The target, a GNAT family N-acetyltransferase: MDRRALHAALVEARIPGGYYRIEGVHEPAPTPPDFLFVRRSGDTGWETGAFERGAYEVIARHPDEATACAHLLSLLV

The starting binder, an antibody Fv: VH: QVQLVQSGAEVKKPGASVKVSCKAFGYTSDDLGIHWVRQAPGQGLEWVGWIYPGDGETNYAQKFQGRVTMTRDTSISTAYMELSRLRSDDTAVYYCARPVSLLRGFGIWGQGTMVTVSS VL: DIQMTQSPSSVSASVGDRVTIACRASESVNYLFNWYQQRPGKAPQLLIYAISRLESGVPSRFSGSGSGTDFTLTINSLQPEDFATYYCQQRTIRRATFGGGTKLEIK

Predicted structure:
């Protein structure tokens, strides 16, 4: 699963688009007050996490895009 | 801040339906939906389902699929849970609840609505 | 649906005791794992969220830990007001499952 497939799955599951941010695929604007995210790490990895009340928090680090996308999907569905 | 107020106690006969309301008061910057949780006397908590007020999307526990319908009226900030074909083991307090935020658990609960099903 | 099994179902303890309550999920659960306290005749109250984070106003004698399928709630130095039933919960945005509960009785 890549980020585009993740986005398609979340739309199919009818998850509100403001609940998540998928770096490079779905980046709601203006920034919602609370959302879950998947993004690249500063090295070669991937992160899933949350944005709440102006602060980012990493929940898990992942070795690849597929594992990170599966994790974000499991938090939302 | 956000407060949930539920409709009053109900007494029903087996085979009837019940519809419980949950009205939200106060400010919220998000719309995380309303969960319904029941508790039979002396028993544990049982999740019934969830409704998103924005589009009316629902998700029900498998045990209640086909018997429960959740709806909302956004003009009055009210969610509803209707349970049909009632039986005696549906006797419980029915709570509405919601998370404080996406990461937090159910921090906001209604006062509960006692539904008694007896012949 | 995920099954959540709490143990023990009840426990008697004295003021000042350390009490540990366990919760096991039938499959690995995510970060959105919570604990609730319910006093008799009251709605449940959120106690711990995100496995180990205390809800506002919850005393520091409460703590949560765990990962995967195994989670614990610990009460250090039990107080009389801790007489209640405790529930674990796993959730997603659209779904939740509660454990069967643990009734804590003060000797």
């Amino acid at each position: 699963m890549d980020r585009r497939a993740l986005h398609a799955a979340l739309v199919e599951a009818r998850i509100p688009g403001g609940y998540y941010r998928i770096e490079g695929v779905h980046e709601p604007a203006p920034t919602p007050p609370d959302f879950l995210f998947v993004r690249r790490s500063g090295d070669t990895g991937w992160e899933t996490g949350a944005f709440e009340r102006g602060a980012y928090e990493v929940i898990a680090r992942h070795p690849d895009e597929a594992t990170a996308c599966a994790h974000l999907l499991s938090l939302l569905v | 801040q956000v407060q949930l107020v539920q409709s009053g106690a109900e007494v029903k006969k087996p085979g009837a339906s019940v519809k419980v309301s949950c009205k939200a008061f106060g400010y919220t910057s998000d719309d995380l939906g309303i969960h319904w949780v029941r508790q039979a006397p002396g028993q544990g908590l049982e999740w019934v389902g969830w409704i998103y007020p924005g589009d009316g999307e629902t998700n029900y526990a498998q045990k209640f699929q086909g018997r429960v319908t959740m709806t909302r009226d956004t003009s009055i900030s009210t969610a509803y849970m209707e349970l049909s074909r009632l039986r005696s083991d549906d006797t419980a307090v029915y709570y509405c609840a919601r998370p404080v935020s996406l990461l937090r658990g159910f921090g906001i609960w209604g006062q509960g609505t006692m539904v008694t099903v007896s012949s | 649906d995920i099954q959540m099994t709490q143990s023990p179902s009840s426990v008697s303890a004295s003021v000042g005791d350390r009490v540990t309550i366990a919760c096991r999920a039938s499959e690995s659960v995510n970060y959105l794992f919570n604990w609730y306290q319910q006093r008799p005749g009251k709605a449940p109250q959120l106690l711990i969220y995100a496995i180990s984070r205390l809800e506002s106003g919850v005393p520091s004698r409460f703590s949560g830990s765990g990962s995967g399928t195994d989670f614990t709630l610990t009460i250090n130095s039990l107080q009389p007001e801790d007489f209640a039933t405790y529930y674990c919960q796993q959730r997603t945005i659209r779904r939740a499952t509660f454990g069967g509960g643990t009734k804590l009785e003060i000797k």

Numbering runs sequentially along each chain, not by an antibody scheme. Binder residues are always marked heavy or light, and all others belong to the target.

The site mixes charged and nonpolar surfaces. The heavy chain meets the target's Arg14 and Asp34 in loops, Tyr19 in a helix, and Phe35, Ala50 and Glu52 in strands. The light chain covers strand residues Glu57 and Ile59 and the target's tail, Leu75 to Val77.

Every structure and outcome here is a computed view of the interface, not a laboratory measurement. Each variant is made from the incumbent, the best design so far, and compared with it.

## Heavy L32Y and L103Y

Are heavy L32Y and L103Y predicted to strengthen or weaken the complex? They strengthen it, and both pass into the new incumbent.

In CDR-H1, heavy Leu32 lies against Tyr19, whereas the tyrosine rests on Asp34 and hydrogen-bonds to it. In CDR-H3, heavy Tyr103 keeps the leucine's contact with Ala50 and also reaches Glu52. A ring tipped with a hydroxyl plausibly suits these partly acidic surfaces, though either change could supply the gain.

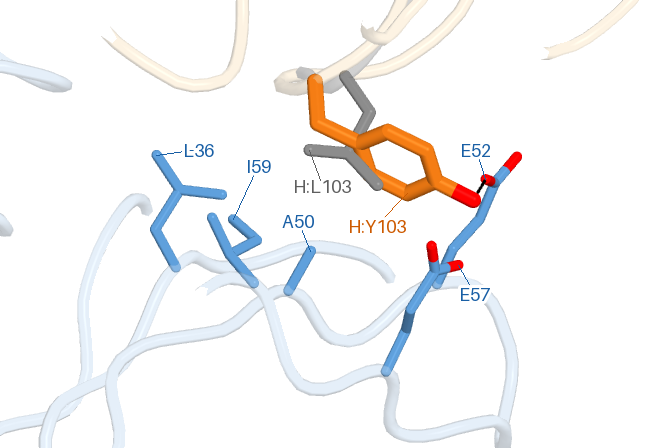
Heavy L103Y, with the old side chain gray, the new one orange, and target residues including Ala50 and Glu52 blue. Each close-up shows one of several predicted models, with close polar atoms joined by dashes; the text follows the consensus of the predictions, so the two can differ.

## Heavy L102I and light R94N

Does the variant with heavy L102I and light R94N weaken or strengthen the modelled association? It does neither, so the incumbent stays.

Like the leucine, heavy Ile102 sits against Tyr19 and Asp34, though it trades Phe35 for Leu36. Light Arg94 contacts Val77 and the Ala13 backbone, while asparagine only grazes Ile15. A similar hydrocarbon seems acceptable at heavy 102, and this arginine's contacts appear dispensable.

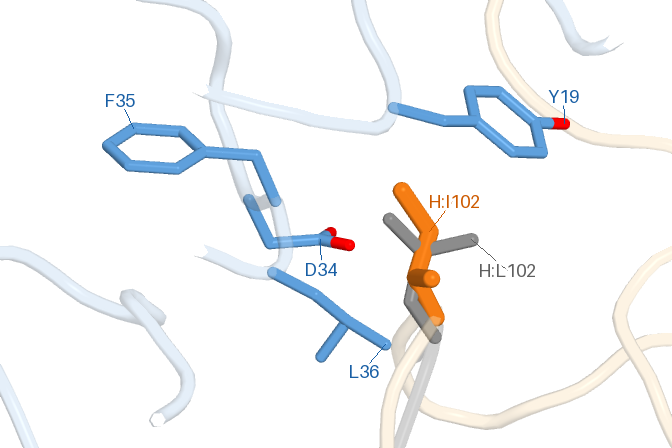
Heavy L102I beside target Tyr19, Asp34, Phe35 and Leu36.

## Heavy R104G and light R53S

Is the effect of heavy R104G and light R53S on predicted affinity positive, negative, or null? Strongly negative.

Heavy Arg104 forms a salt bridge with Glu52, and light Arg53 forms one with Glu57. Neither glycine nor serine keeps a lasting hold on the target. Stripping both acids of these partners probably explains the drop, although the pair cannot tell us which bridge matters more.

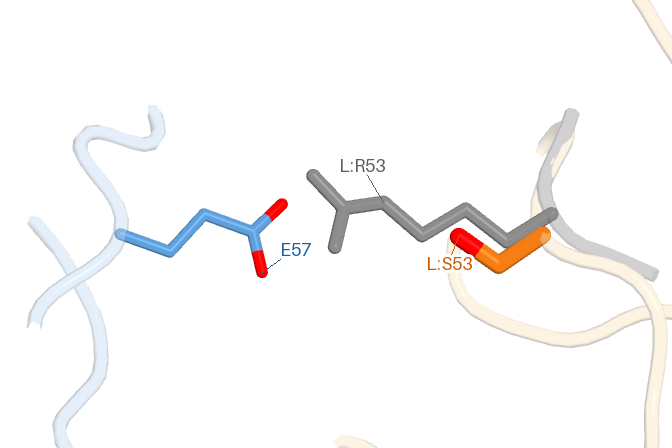
Light R53S beside target Glu57.

## Heavy R104M

If heavy R104M is made alone, does predicted binding suffer? Yes, it does.

Methionine is long and flexible like arginine but uncharged, and the salt bridge to Glu52 dwindles to a faint touch. Heavy Ser101 also stops resting against that glutamate. This isolates heavy Arg104 as a contributor and suggests that length cannot substitute for its charge.

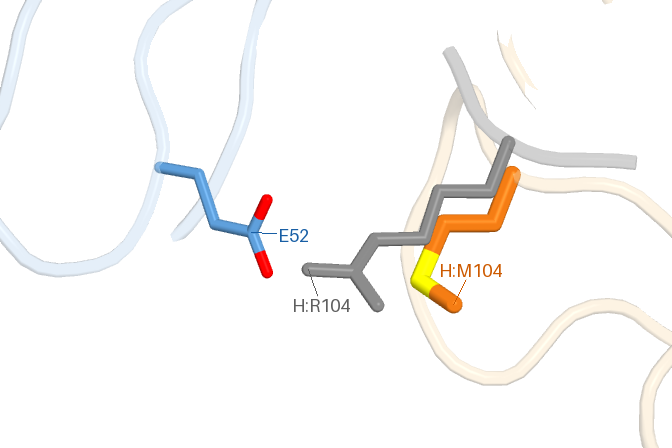
Heavy R104M beside target Glu52.

## Heavy V100G and Y103L

Do heavy V100G and Y103L strengthen the binder's computed hold on the target? No, it stays roughly where it was, and neither change is kept.

Heavy Val100 only brushes Arg53, so glycine has little contact to lose. Returning heavy 103 to leucine preserves the contact with Ala50 and gives up Glu52. This hints that heavy Tyr32 supplies more of the earlier gain, but the accompanying glycine prevents a clean comparison.

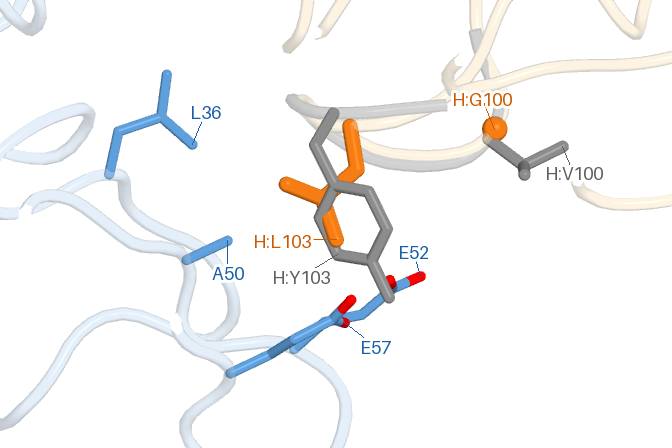
Heavy Y103L and V100G with target Leu36, Ala50, Glu52 and Glu57.

## Heavy D30N and light Y31L

With heavy D30N and light Y31L, is the binder expected to become less sticky? No, about equally sticky, and the incumbent stands.

Heavy Asn30 stays against Pro33 and adds a hydrogen bond to the Asp34 backbone, without evident benefit. Light Leu31 covers Ile59 as the tyrosine does, so this nonpolar patch may not require a ring.

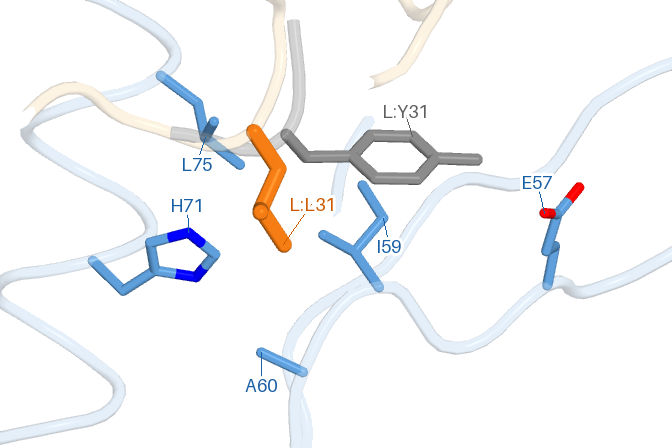
Light Y31L among target Ile59, Ala60, His71 and Leu75.

## Heavy Y32V and light R95E

Do heavy Y32V and light R95E strengthen or weaken the modelled complex? They weaken it.

Valine cannot reproduce heavy Tyr32's hydrogen bond to Asp34 and scarcely reaches that residue. Light Glu95 loses the arginine's bond to the Val77 backbone, and nearby light Thr92 and light Ile93 lose their hydrogen bonds to the tail too. With two regions disturbed, either could be responsible.

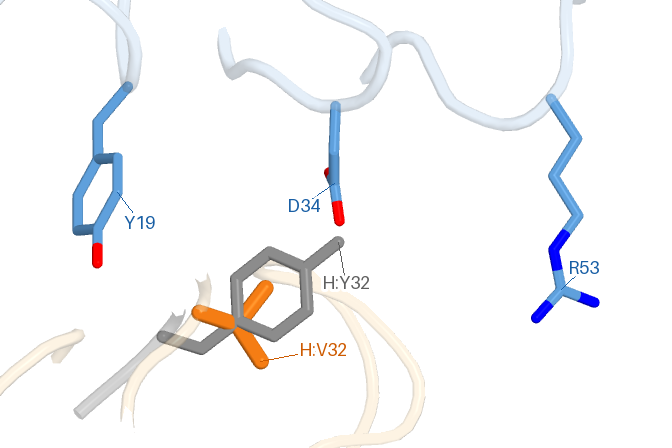
Heavy Y32V with target Tyr19, Asp34 and Arg53.

## Heavy Y52F and L102N

Does the variant with heavy Y52F and L102N weaken or strengthen the predicted association? It weakens it.

Heavy Phe52 retains the tyrosine's contacts with Pro16 and Tyr19. Heavy Asn102 gains hydrogen bonds to Asp34 but lets go of Phe35. The asparagine is the likelier cause, since burying an amide costs favorable interactions with water that new bonds may not repay, but it is not tested alone.

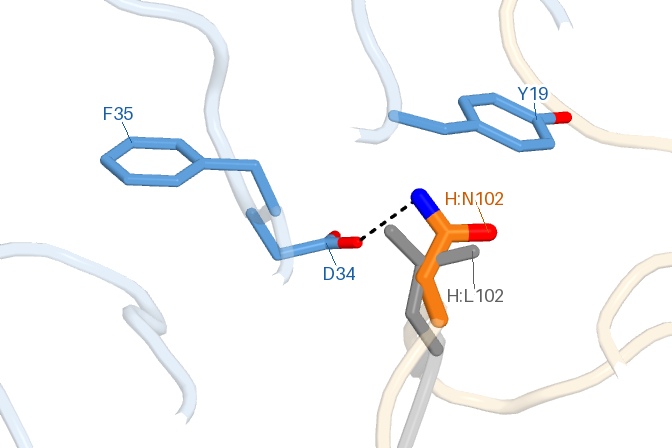
Heavy L102N beside target Tyr19, Asp34 and Phe35.

## Heavy L102Y and light N30L

Is the effect of heavy L102Y and light N30L on computed affinity positive, negative, or null? Negative, by a wide margin.

Heavy Tyr102 meets the same residues as the leucine, so its contacts reveal no obvious fault. Light Asn30 hydrogen-bonds to the Ser74 backbone and leans on Leu75, while leucine there gives up both and lies against His71. The lost polar anchor may matter, as may the extra bulk at heavy 102.

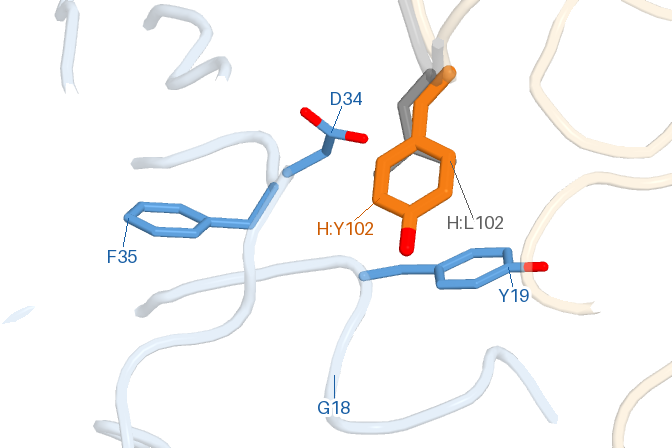
Heavy L102Y beside target Gly18, Tyr19, Asp34 and Phe35.

## Heavy E57L and S101P

If heavy E57L and S101P are made, is binding expected to suffer? No, it holds steady, leaving the incumbent in place.

Heavy Leu57 still lies along Arg14 but cannot form the glutamate's salt bridge. Heavy Asp55 pairs with that arginine instead, perhaps compensating. Heavy Pro101 keeps the serine's contact with Glu52 and adds Asp34, while heavy Leu102 slips off Phe35.

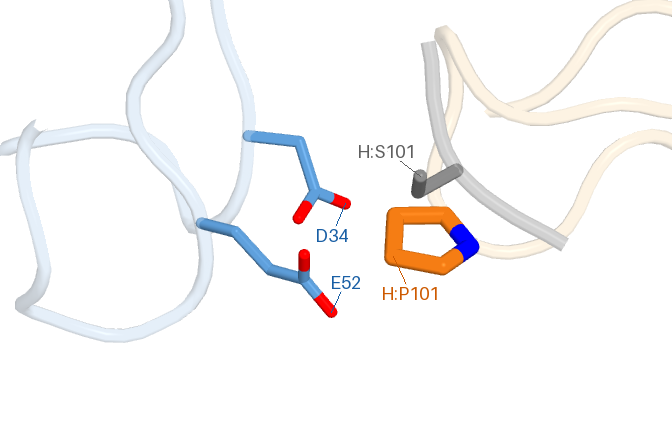
Heavy S101P with target Asp34 and Glu52.

## Light T92F

Does light T92F strengthen the binder's predicted grip? No, the grip becomes much weaker.

Light Thr92, in CDR-L3, nestles against Val77 and hydrogen-bonds to its backbone. Phenylalanine has no hydroxyl and only skims Ser74, Leu75 and Val77. The backbone bond between light Ile93 and Leu75 also disappears. As this change stands alone, it suggests that the tail needs a small, polar neighbor to sit closely against the loop.

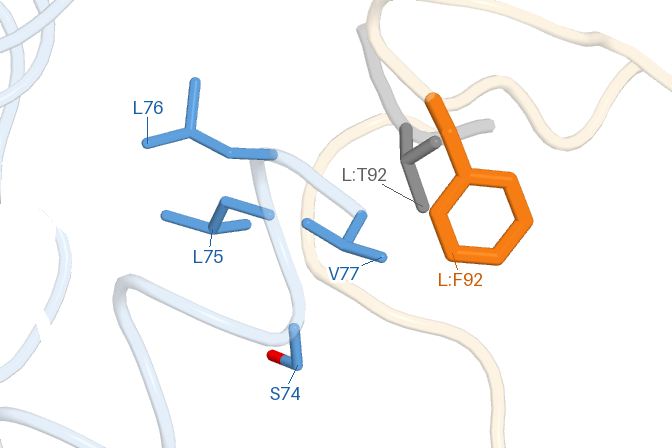
Light T92F beside target Ser74, Leu75, Leu76 and Val77.

## Heavy L102D and light R53K

With heavy L102D and light R53K, does the modelled binder become less sticky? Yes, far less sticky.

Light Lys53 preserves the salt bridge to Glu57, though not the arginine's snug fit. Heavy Asp102 retains only Tyr19, losing Asp34 and Phe35, and heavy Tyr103 shifts from Ala50 toward those residues. Putting an acid near Asp34, on a partly nonpolar patch, is the more plausible cause, although the lysine may contribute.

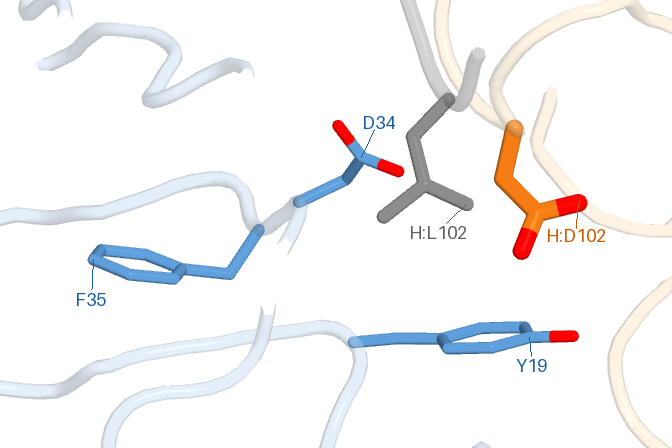
Heavy L102D with target Tyr19, Asp34 and Phe35.

## Heavy Y32R and S101M

Are heavy Y32R and S101M predicted to strengthen or weaken the complex? They do neither, and are not carried forward.

Heavy Arg32 replaces the tyrosine's hydrogen bond to Asp34 with a salt bridge. Heavy Met101 extends over Arg53 as well as Glu52. Set beside the valine variant, this suggests that heavy 32 can serve with different side chains, provided they reach and bond to Asp34.

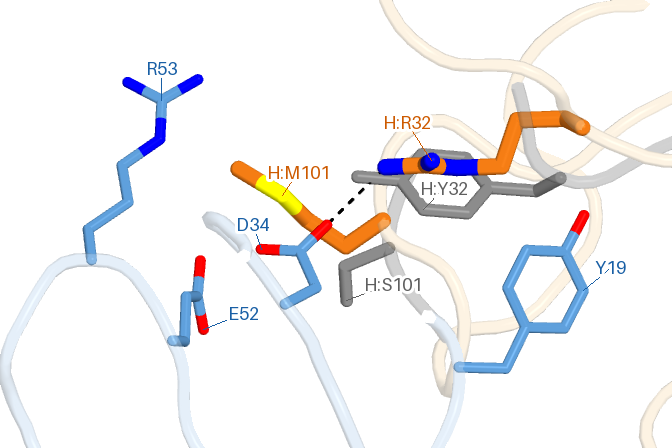
Heavy Y32R and S101M with target Tyr19, Asp34, Glu52 and Arg53.

## Heavy E57N

Does the heavy E57N variant weaken or strengthen the computed association? It strengthens it and becomes the incumbent.

Heavy Asn57 stays against Arg14, while the salt bridge passes from heavy Glu57 to heavy Asp55. Removing one of two nearby acids may let the other pair more effectively. Yet the earlier variant with leucine here makes the same exchange without a gain. Asparagine's polarity may help, or that variant's proline may mask a benefit; the contacts do not decide.

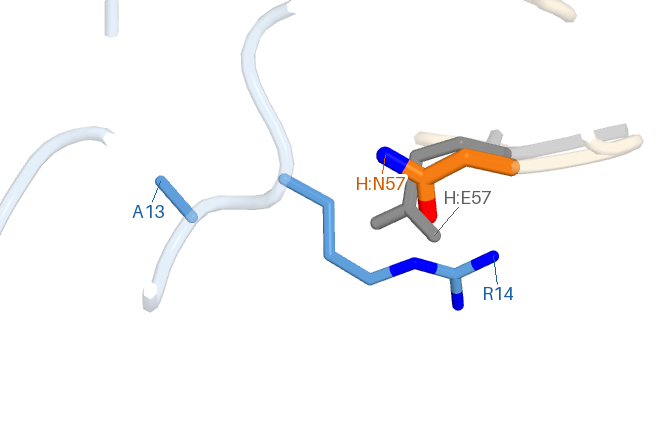
Heavy E57N beside target Ala13 and Arg14.

## Light L32F and Y49E

Is the effect of light L32F and Y49E on expected affinity positive, negative, or null? Essentially null, so the incumbent remains.

Light Leu32 touches Leu75 and the phenylalanine touches Leu36, apparently an even exchange of nonpolar partners. Light 49, in the framework, makes no persistent target contact as either tyrosine or glutamate.

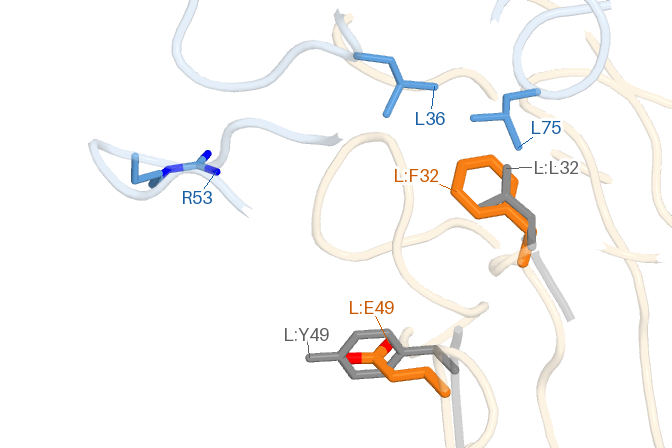
Light L32F and Y49E with target Leu36, Arg53 and Leu75.

## Heavy S29F and P99L

If heavy S29F and P99L are made, does predicted binding suffer? No, it improves greatly, and both changes join the incumbent.

Neither position holds onto the target, before or after. The gains appear elsewhere: heavy Leu102 adds contact with Leu36 and a backbone hydrogen bond to Asp34, and the backbone of light Asn30 bonds to His71. Phenylalanine might brace CDR-H1 from within, and replacing proline might let CDR-H3 settle differently. Both ideas are inferences, and neither change can take the credit alone.

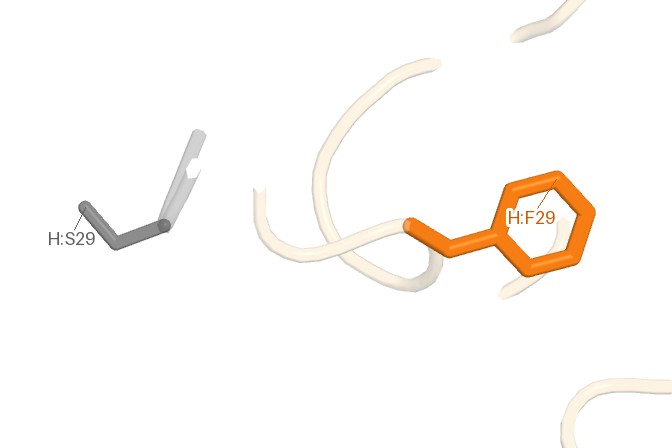
Heavy S29F, with the old binder laid onto the new pose and no target residue near enough to draw.

## Heavy L102R and light N30F

Do heavy L102R and light N30F strengthen the binder's modelled hold? No, it gets weaker, and neither is kept.

Heavy Arg102 gains a salt bridge to Asp34 but surrenders the leucine's contacts with Phe35 and Leu36. Light Phe30 lies against Ala60 and His71, without the asparagine's hydrogen bonds to His71 and Ser74. The new charge pair apparently cannot offset the combined losses.

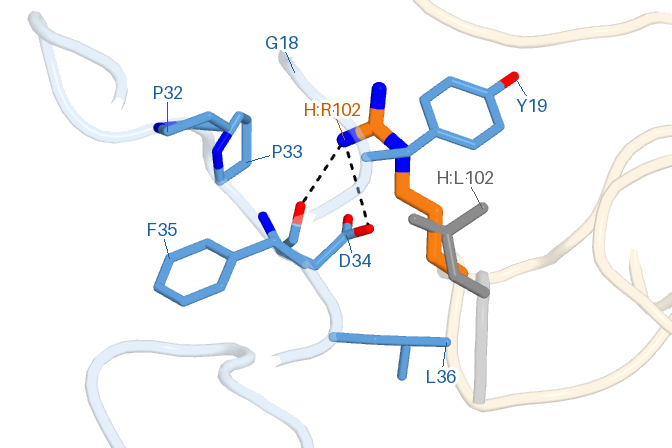
Heavy L102R among target residues including Tyr19, Asp34, Phe35 and Leu36.

## What does this target want?

The best design carries heavy S29F, L32Y, E57N, P99L and L103Y, with the light chain unchanged. It is predicted to bind far better than the start, and its interface is modelled with confidence.

Its sequence: VH: QVQLVQSGAEVKKPGASVKVSCKAFGYTFDDYGIHWVRQAPGQGLEWVGWIYPGDGNTNYAQKFQGRVTMTRDTSISTAYMELSRLRSDDTAVYYCARLVSLYRGFGIWGQGTMVTVSS VL: DIQMTQSPSSVSASVGDRVTIACRASESVNYLFNWYQQRPGKAPQLLIYAISRLESGVPSRFSGSGSGTDFTLTINSLQPEDFATYYCQQRTIRRATFGGGTKLEIK

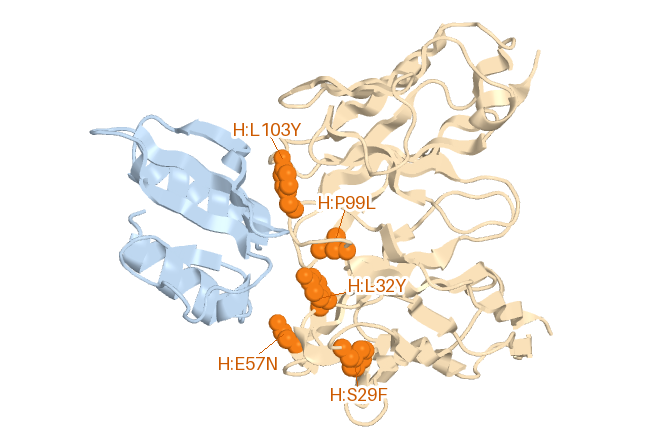
The whole final complex, with the target pale blue, the binder pale orange, and side chains that differ from the start as orange spheres.

The clearest preferences come from single changes. The predictions favor a positive arginine at heavy 104 facing Glu52, a small hydrogen-bonding threonine at light 92 against Val77, and asparagine over glutamate at heavy 57, with heavy Asp55 pairing with Arg14.

Paired changes give less certain guidance. They favor a branched hydrocarbon at heavy 102 for the patch around Tyr19, Phe35 and Leu36, and tyrosine or arginine at heavy 32 to engage Asp34. They also support keeping light Arg53 opposite Glu57 and light Asn30 beside Ser74. Heavy Phe29 and heavy Leu99 are strongly favored together, so loop residues that do not touch the target deserve attention too.

The predictions disfavor removing the charge at heavy 104 or putting a bulky ring at light 92. More tentatively, they argue against polar, charged or aromatic side chains at heavy 102 and large nonpolar ones at light 30, even where these offer a new contact.